The target is an HNH domain-containing protein: MPFTETHAAKQLRKQTRREYREQNLPCWLCAQPIDYLAPPNTPNALDIDHAISTKQRPDLELDPTNFRPAHVSCNRARKDNPPHPPLGQNSRRW

The starting binder is a nanobody, numbered sequentially along its chain: QVQLQESGGGLVQAGGSLRLSCAASGNISSLYFSGWYRQAPGKEREFVAGIVGDNINYADSVKGRFTISRDNAKNTVYLQMNSLKPEDTAVYYCAAIDFLLARRYWGQGTQVTVSS

All structures were computed, not measured, as was every judgment of whether a change strengthened, weakened or preserved binding.

## Candidate 1: position 53

With G to Y introduced at position 53, the binder's predicted affinity fell. This CDR2 glycine had no steady target contact, and the tyrosine version gave no reliable bound structure. A bulky ring may not fit there.

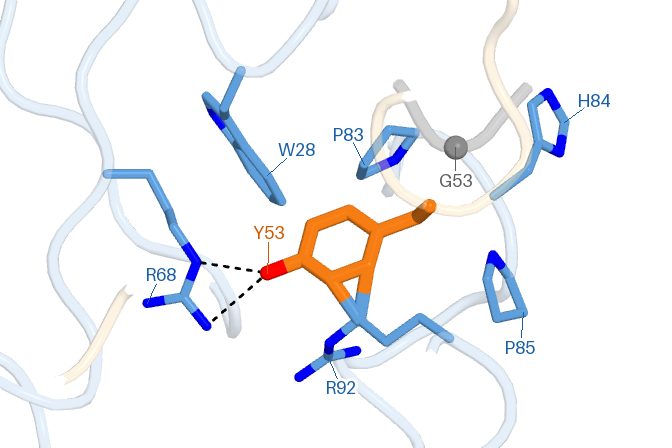
G to Y at position 53 near target W28, R68 and R92, with the old side chain gray, the new one orange and target residues blue. Throughout, dashed lines are the polar contacts of just the one model drawn; the text counts only contacts that most of the models share.

## Candidate 2: position 57

The form with N to I at position 57 was predicted to perform worse than the starting design. In CDR2, N57 had hydrogen-bonded to the backbone of target C30 and rested against C30 and Q32. Isoleucine's side chain cannot hydrogen-bond, which may explain why no convincing pose emerged.

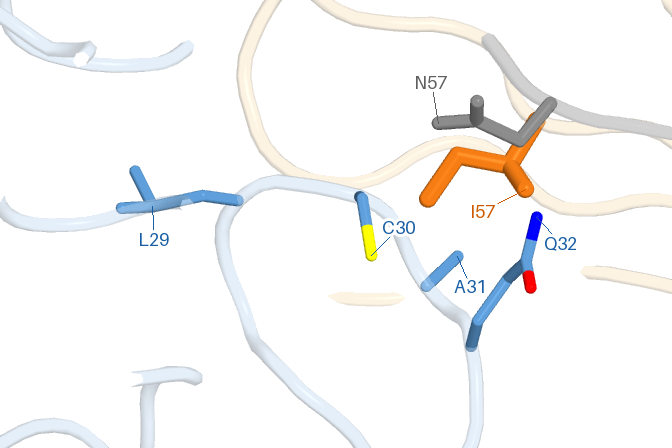
N to I at position 57, overlaid on the earlier pose, with target C30 and Q32.

## Candidate 3: position 54

The binder bearing D to N at position 54 was expected to engage the target about as tightly as before. Removing this CDR2 charge erased a salt bridge with target R92, and asparagine found no lasting partner. The bridge apparently contributed little, and D54 stayed.

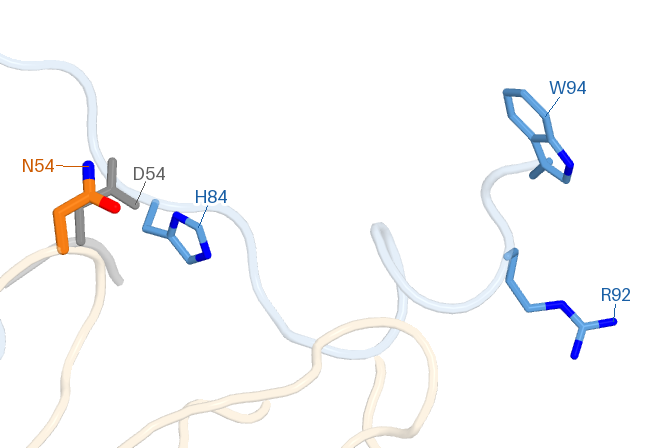
D to N at position 54, with target H84, R92 and W94.

## Candidate 4: position 104

Under R to H at position 104, predicted binding was preserved. This CDR3 residue kept the hydrogen bond from its own backbone to target Q23. Histidine traded a bond to the target's N24 backbone for one to the Q23 backbone and leaned on Q23 and L25, seemingly an even exchange. R104 remained.

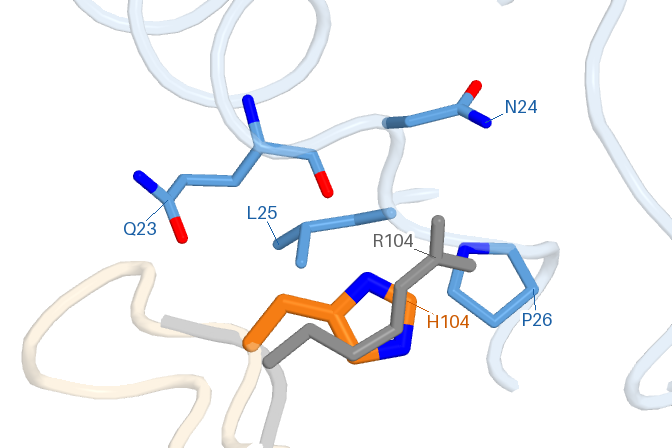
R to H at position 104, with target Q23 through P26.

## Candidate 5: position 31

Changing L to S at position 31 left modelled binding about the same. The CDR1 leucine had no stable contact, whereas serine hydrogen-bonded to target R68 in a shifted pose. The new bond brought no net gain, and leucine was retained.

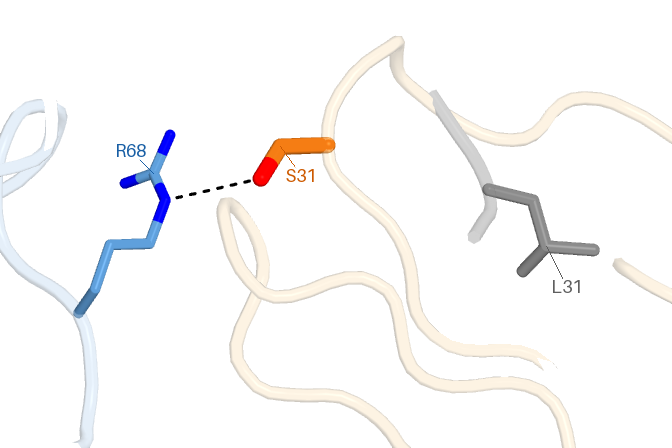
L to S at position 31, with target R68 and the old binder overlaid on the new pose.

## Candidate 6: position 104

With R to Q at position 104, computed affinity held steady. Glutamine lost arginine's hydrogen bonds and only grazed target Q23 through P26, while binder R70 gained contact with target H84. Those bonds looked dispensable, though the starting design remained the best so far.

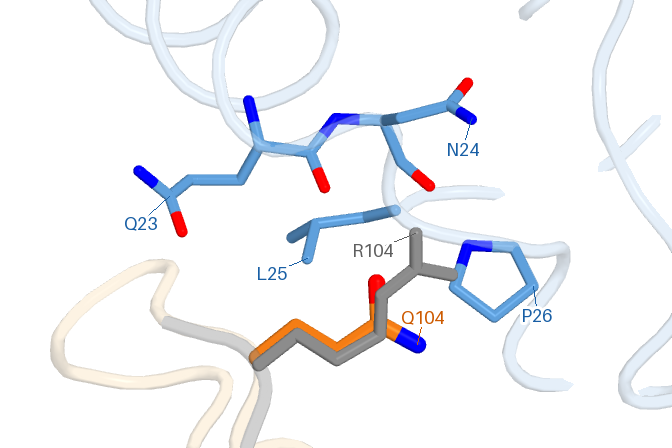
R to Q at position 104, with target Q23 through P26.

## Candidate 7: positions 31 and 102

The form combining L to W at position 31 and A to P at position 102 fared worse in prediction. A102, in CDR3, had sat against target Y20, while L31 had no steady partner. The variant could not be placed confidently. Tryptophan's bulk or proline's rigid backbone could have been responsible.

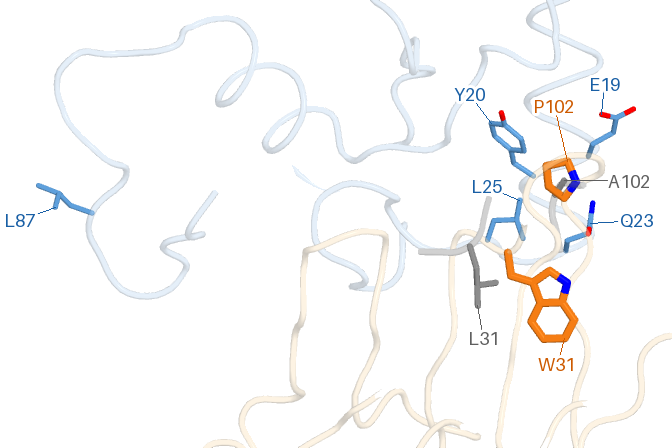
L to W at position 31 and A to P at position 102, with target residues including Y20 and L87.

## Candidate 8: position 53

The binder bearing G to D at position 53 was predicted to hold the target more tightly, becoming the best design so far. Where glycine had no steady contact, aspartate just brushed target R92. Elsewhere, binder L4 and C22 met target W94 and binder Y32 met target W28, while binder N55 stopped packing on target L29. A negative charge plausibly suited the target's arginine-bearing tail.

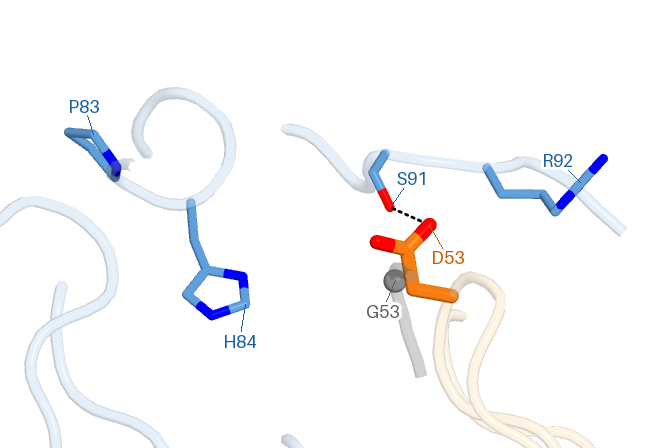
G to D at position 53, with target H84, S91 and R92.

## Candidate 9: position 53

Under D to S at position 53, predicted binding was impaired. Serine lost the light touch on target R92, the pose moved, and binder L4, C22 and A24 let go of target W94. Being small and polar was apparently insufficient, which pointed to aspartate's charge. D53 stayed.

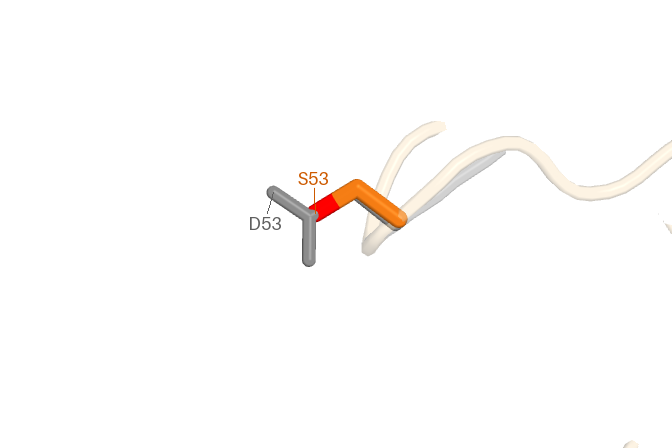
D to S at position 53, with the old binder overlaid on the new pose.

## Candidate 10: positions 55 and 100

Pairing N to R at position 55 with L to I at position 100 greatly improved modelled binding, and both were carried forward. In CDR2, N55 had hydrogen-bonded to the backbone of target L29. Arginine kept that bond, added one to the W28 backbone and packed against L29, as suits a long side chain with several hydrogen-bond donors. In CDR3, isoleucine lay against target T65 as leucine had. The contacts changed more at position 55, but neither change was tested alone.

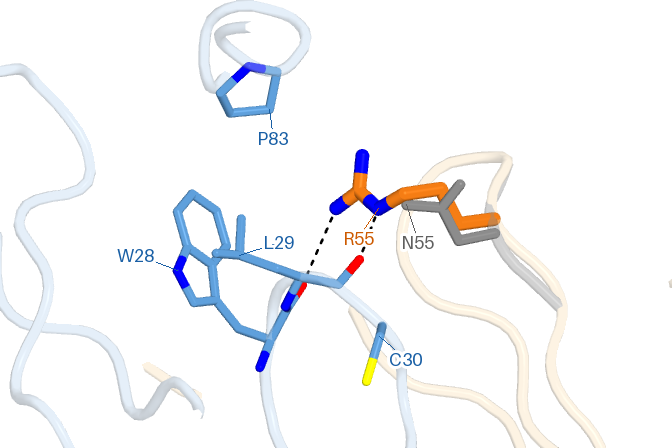
N to R at position 55, with target W28, L29 and C30.

## Candidate 11: position 99

With F to L at position 99, predicted affinity dropped sharply. F99, in CDR3, had nestled among target P26, W28, R68 and P69, and leucine yielded no trustworthy complex. A broad aromatic ring probably covered these surfaces in a way the smaller, branched side chain could not.

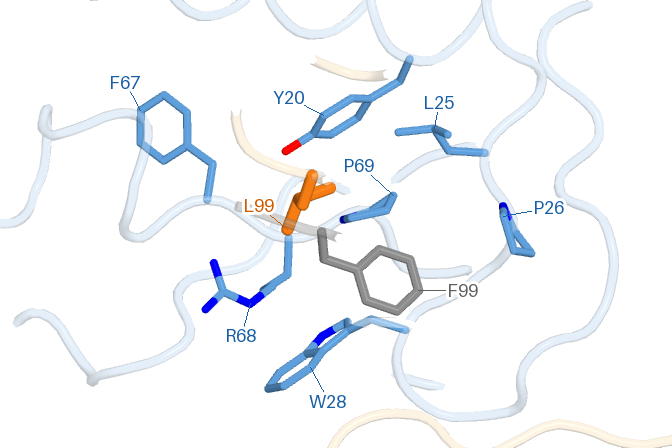
F to L at position 99, with target P26, W28, R68 and P69.

## Candidate 12: positions 34 and 100

The form with S to M at position 34 and I to L at position 100 was predicted to perform far worse than the best design so far. In CDR1, S34 had touched target W94, but methionine did not. The pose shifted, and binder L4, A24 and V77 also lost W94, although binder N57 gained packing on target C30. Leucine still reached target T65. Methionine may have crowded out the tryptophan, but its effect could not be separated from leucine's.

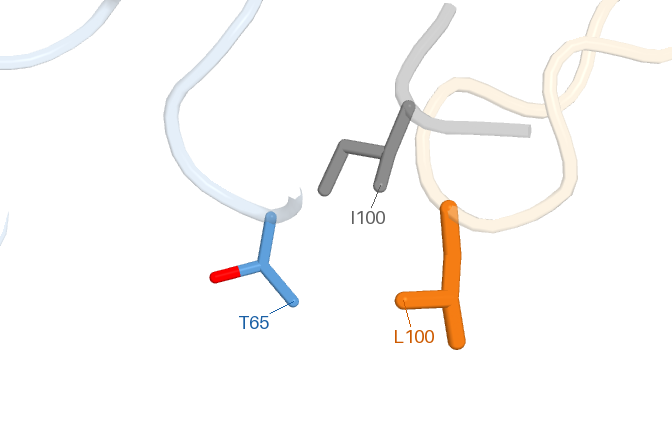
I to L at position 100, with target T65 and the old binder overlaid on the new pose.

## Candidate 13: position 32

The binder bearing Y to M at position 32 was expected to bind more tightly, and became the best design so far. This CDR1 tyrosine had packed against target W28 and N90. Methionine kept W28 and exchanged N90 for R93. Its flexible, nonpolar chain may have fitted better between the tryptophan and the arginine.

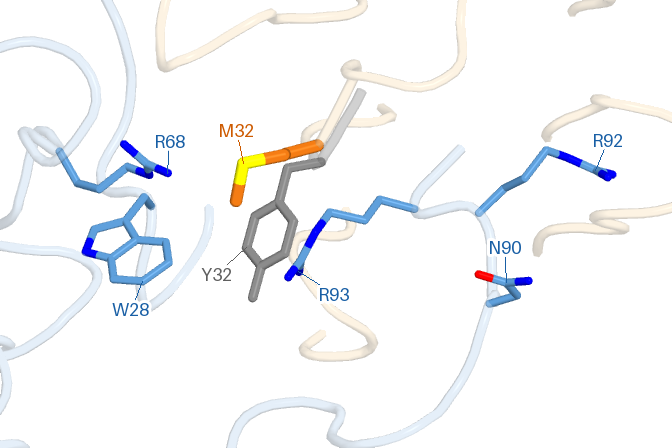
Y to M at position 32, with target W28, N90 and R93.

## Candidate 14: position 33

Under F to V at position 33, computed binding weakened. F33, in CDR1, had covered target P26 and A31, whereas valine barely reached P26. It was probably too short to span this nonpolar patch.

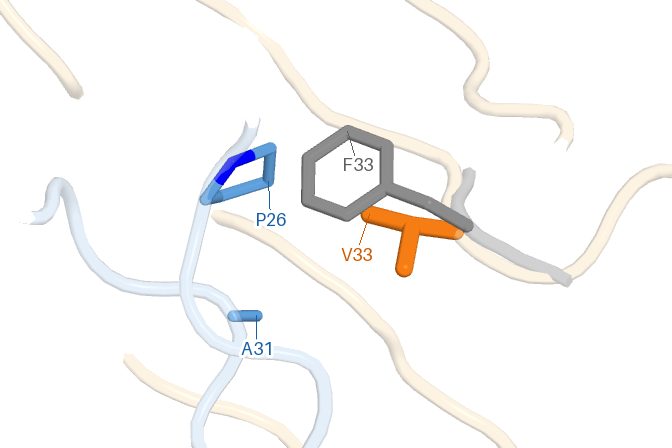
F to V at position 33, with target P26 and A31.

## Candidate 15: position 103

Changing R to K at position 103 made little difference to predicted binding. Both side chains only skimmed target Q23, consistent with a minor role for this CDR3 position. Arginine stayed.

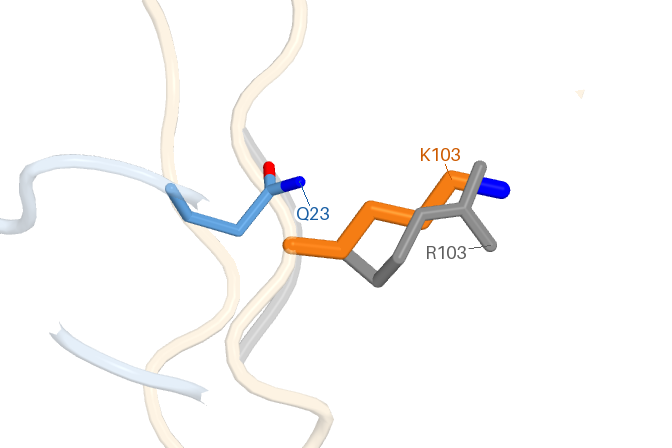
R to K at position 103, with target Q23.

## Candidate 16: positions 53 and 100

With D to G at position 53 and I to L at position 100, modelled affinity fell steeply. D53 had by now formed a salt bridge with target R93, which glycine lost, while leucine kept the contact with target T65. Binder R55 lost its bond to the target's W28 backbone, and binder N57 its bond to Q32. New contacts with target N24, C30 and Q32 did not compensate. The decline agreed with the earlier preference for aspartate, though leucine may have contributed.

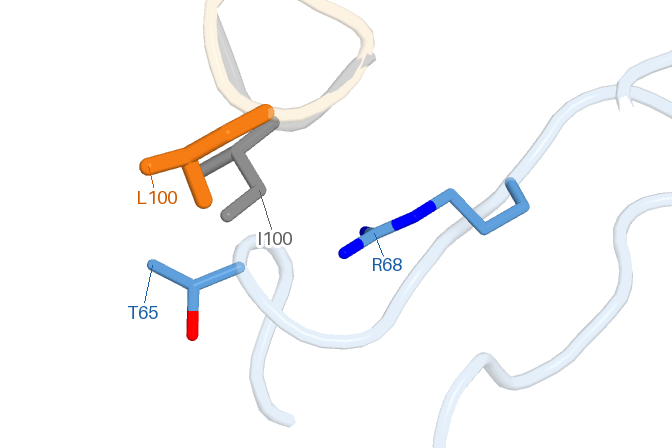
I to L at position 100, with target T65 and R68.

## Candidate 17: position 33

The form with F to I at position 33 did worse in prediction. Isoleucine held neither target P26 nor A31, and binder L31 and M32 lost target W94 and W28, respectively. As with valine, a nonpolar side chain was not enough, suggesting that the ring also supported neighboring CDR1 contacts.

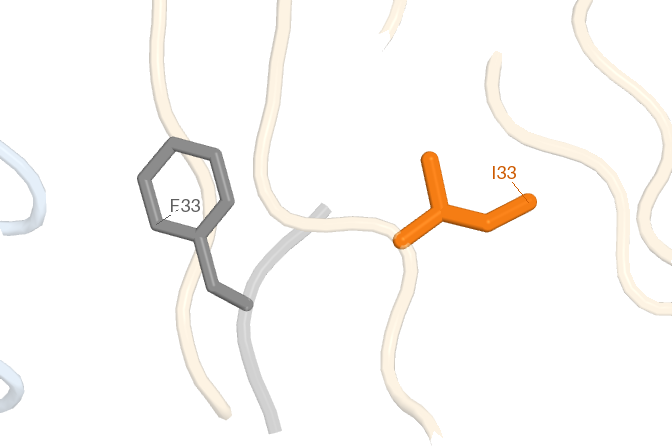
F to I at position 33, with the old binder overlaid on the new pose.

## Candidate 18: positions 103 and 104

The binder bearing R to K at position 103 and R to M at position 104 was predicted to bind about as tightly as the best design so far. Lysine grazed target Q23, as arginine had. Methionine kept the main-chain bond to Q23 and replaced the bond to target N24 with packing on L25. This end of CDR3 again seemed tolerant, and neither change was kept.

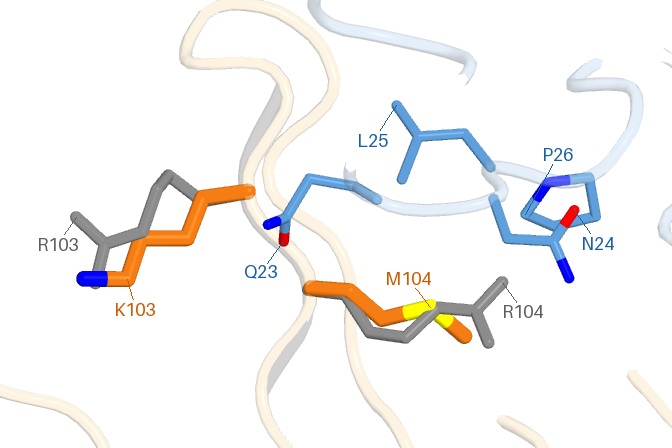
R to K at position 103 and R to M at position 104, with target Q23 through P26.

## Candidate 19: position 58

Under Y to Q at position 58, predicted binding was preserved. Either CDR2 side chain made only glancing contact with target Q32, so the ring seemed to add little. Tyrosine stayed.

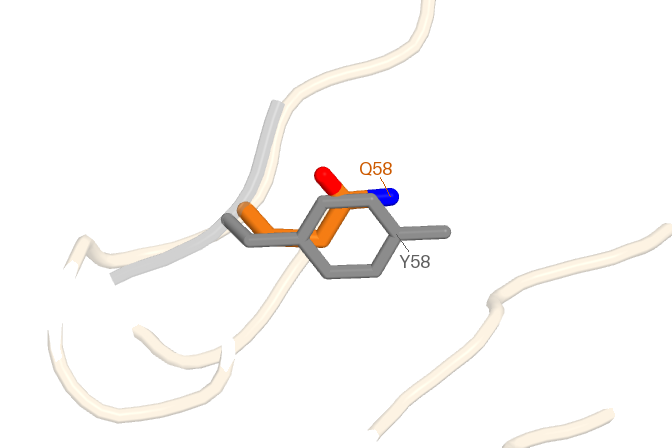
Y to Q at position 58.

## What the target wants

The best design overall was candidate 13, carrying M32, D53, R55 and I100. It was predicted to bind far better than the starting design, with a confidently modelled interface.

Its sequence: QVQLQESGGGLVQAGGSLRLSCAASGNISSLMFSGWYRQAPGKEREFVAGIVDDRINYADSVKGRFTISRDNAKNTVYLQMNSLKPEDTAVYYCAAIDFILARRYWGQGTQVTVSS

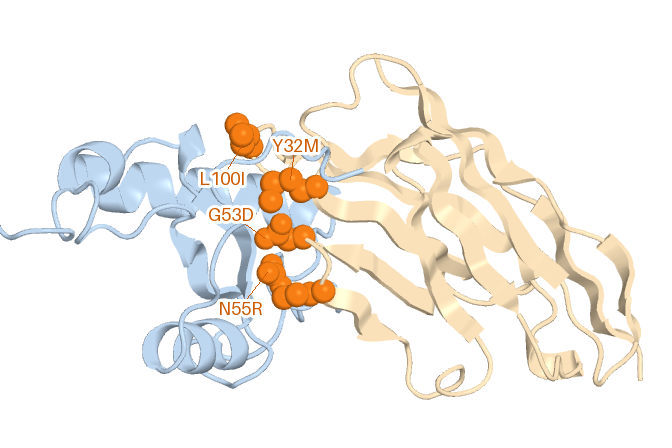
The final complex, with the target pale blue, the binder pale orange and the changed side chains as orange spheres.

The predictions favored aromatic rings at binder positions 33 and 99, over target P26 and A31 and target W28, R68 and P69, respectively. They also favored methionine at binder position 32, against target W28 and R93, and aspartate at 53, facing R93. Along the target's backbone from W28 to C30, they favored hydrogen-bond donors: N57, and R55, whose benefit came paired with I100 against target T65.

Target W94 sat among binder L4, C22, A24, L31, S34, V77 and A96, and several weaker candidates lost contacts there. Many of these positions are normally buried in a nanobody, so this arrangement deserves caution.

The predictions argued against smaller aliphatic residues at binder positions 33 and 99, isoleucine at 57, and glycine, serine or tyrosine at 53. They also disfavored M34 with L100, and W31 with P102. Positions 54, 58, 103 and 104 tolerated the changes tried, without predicted gain.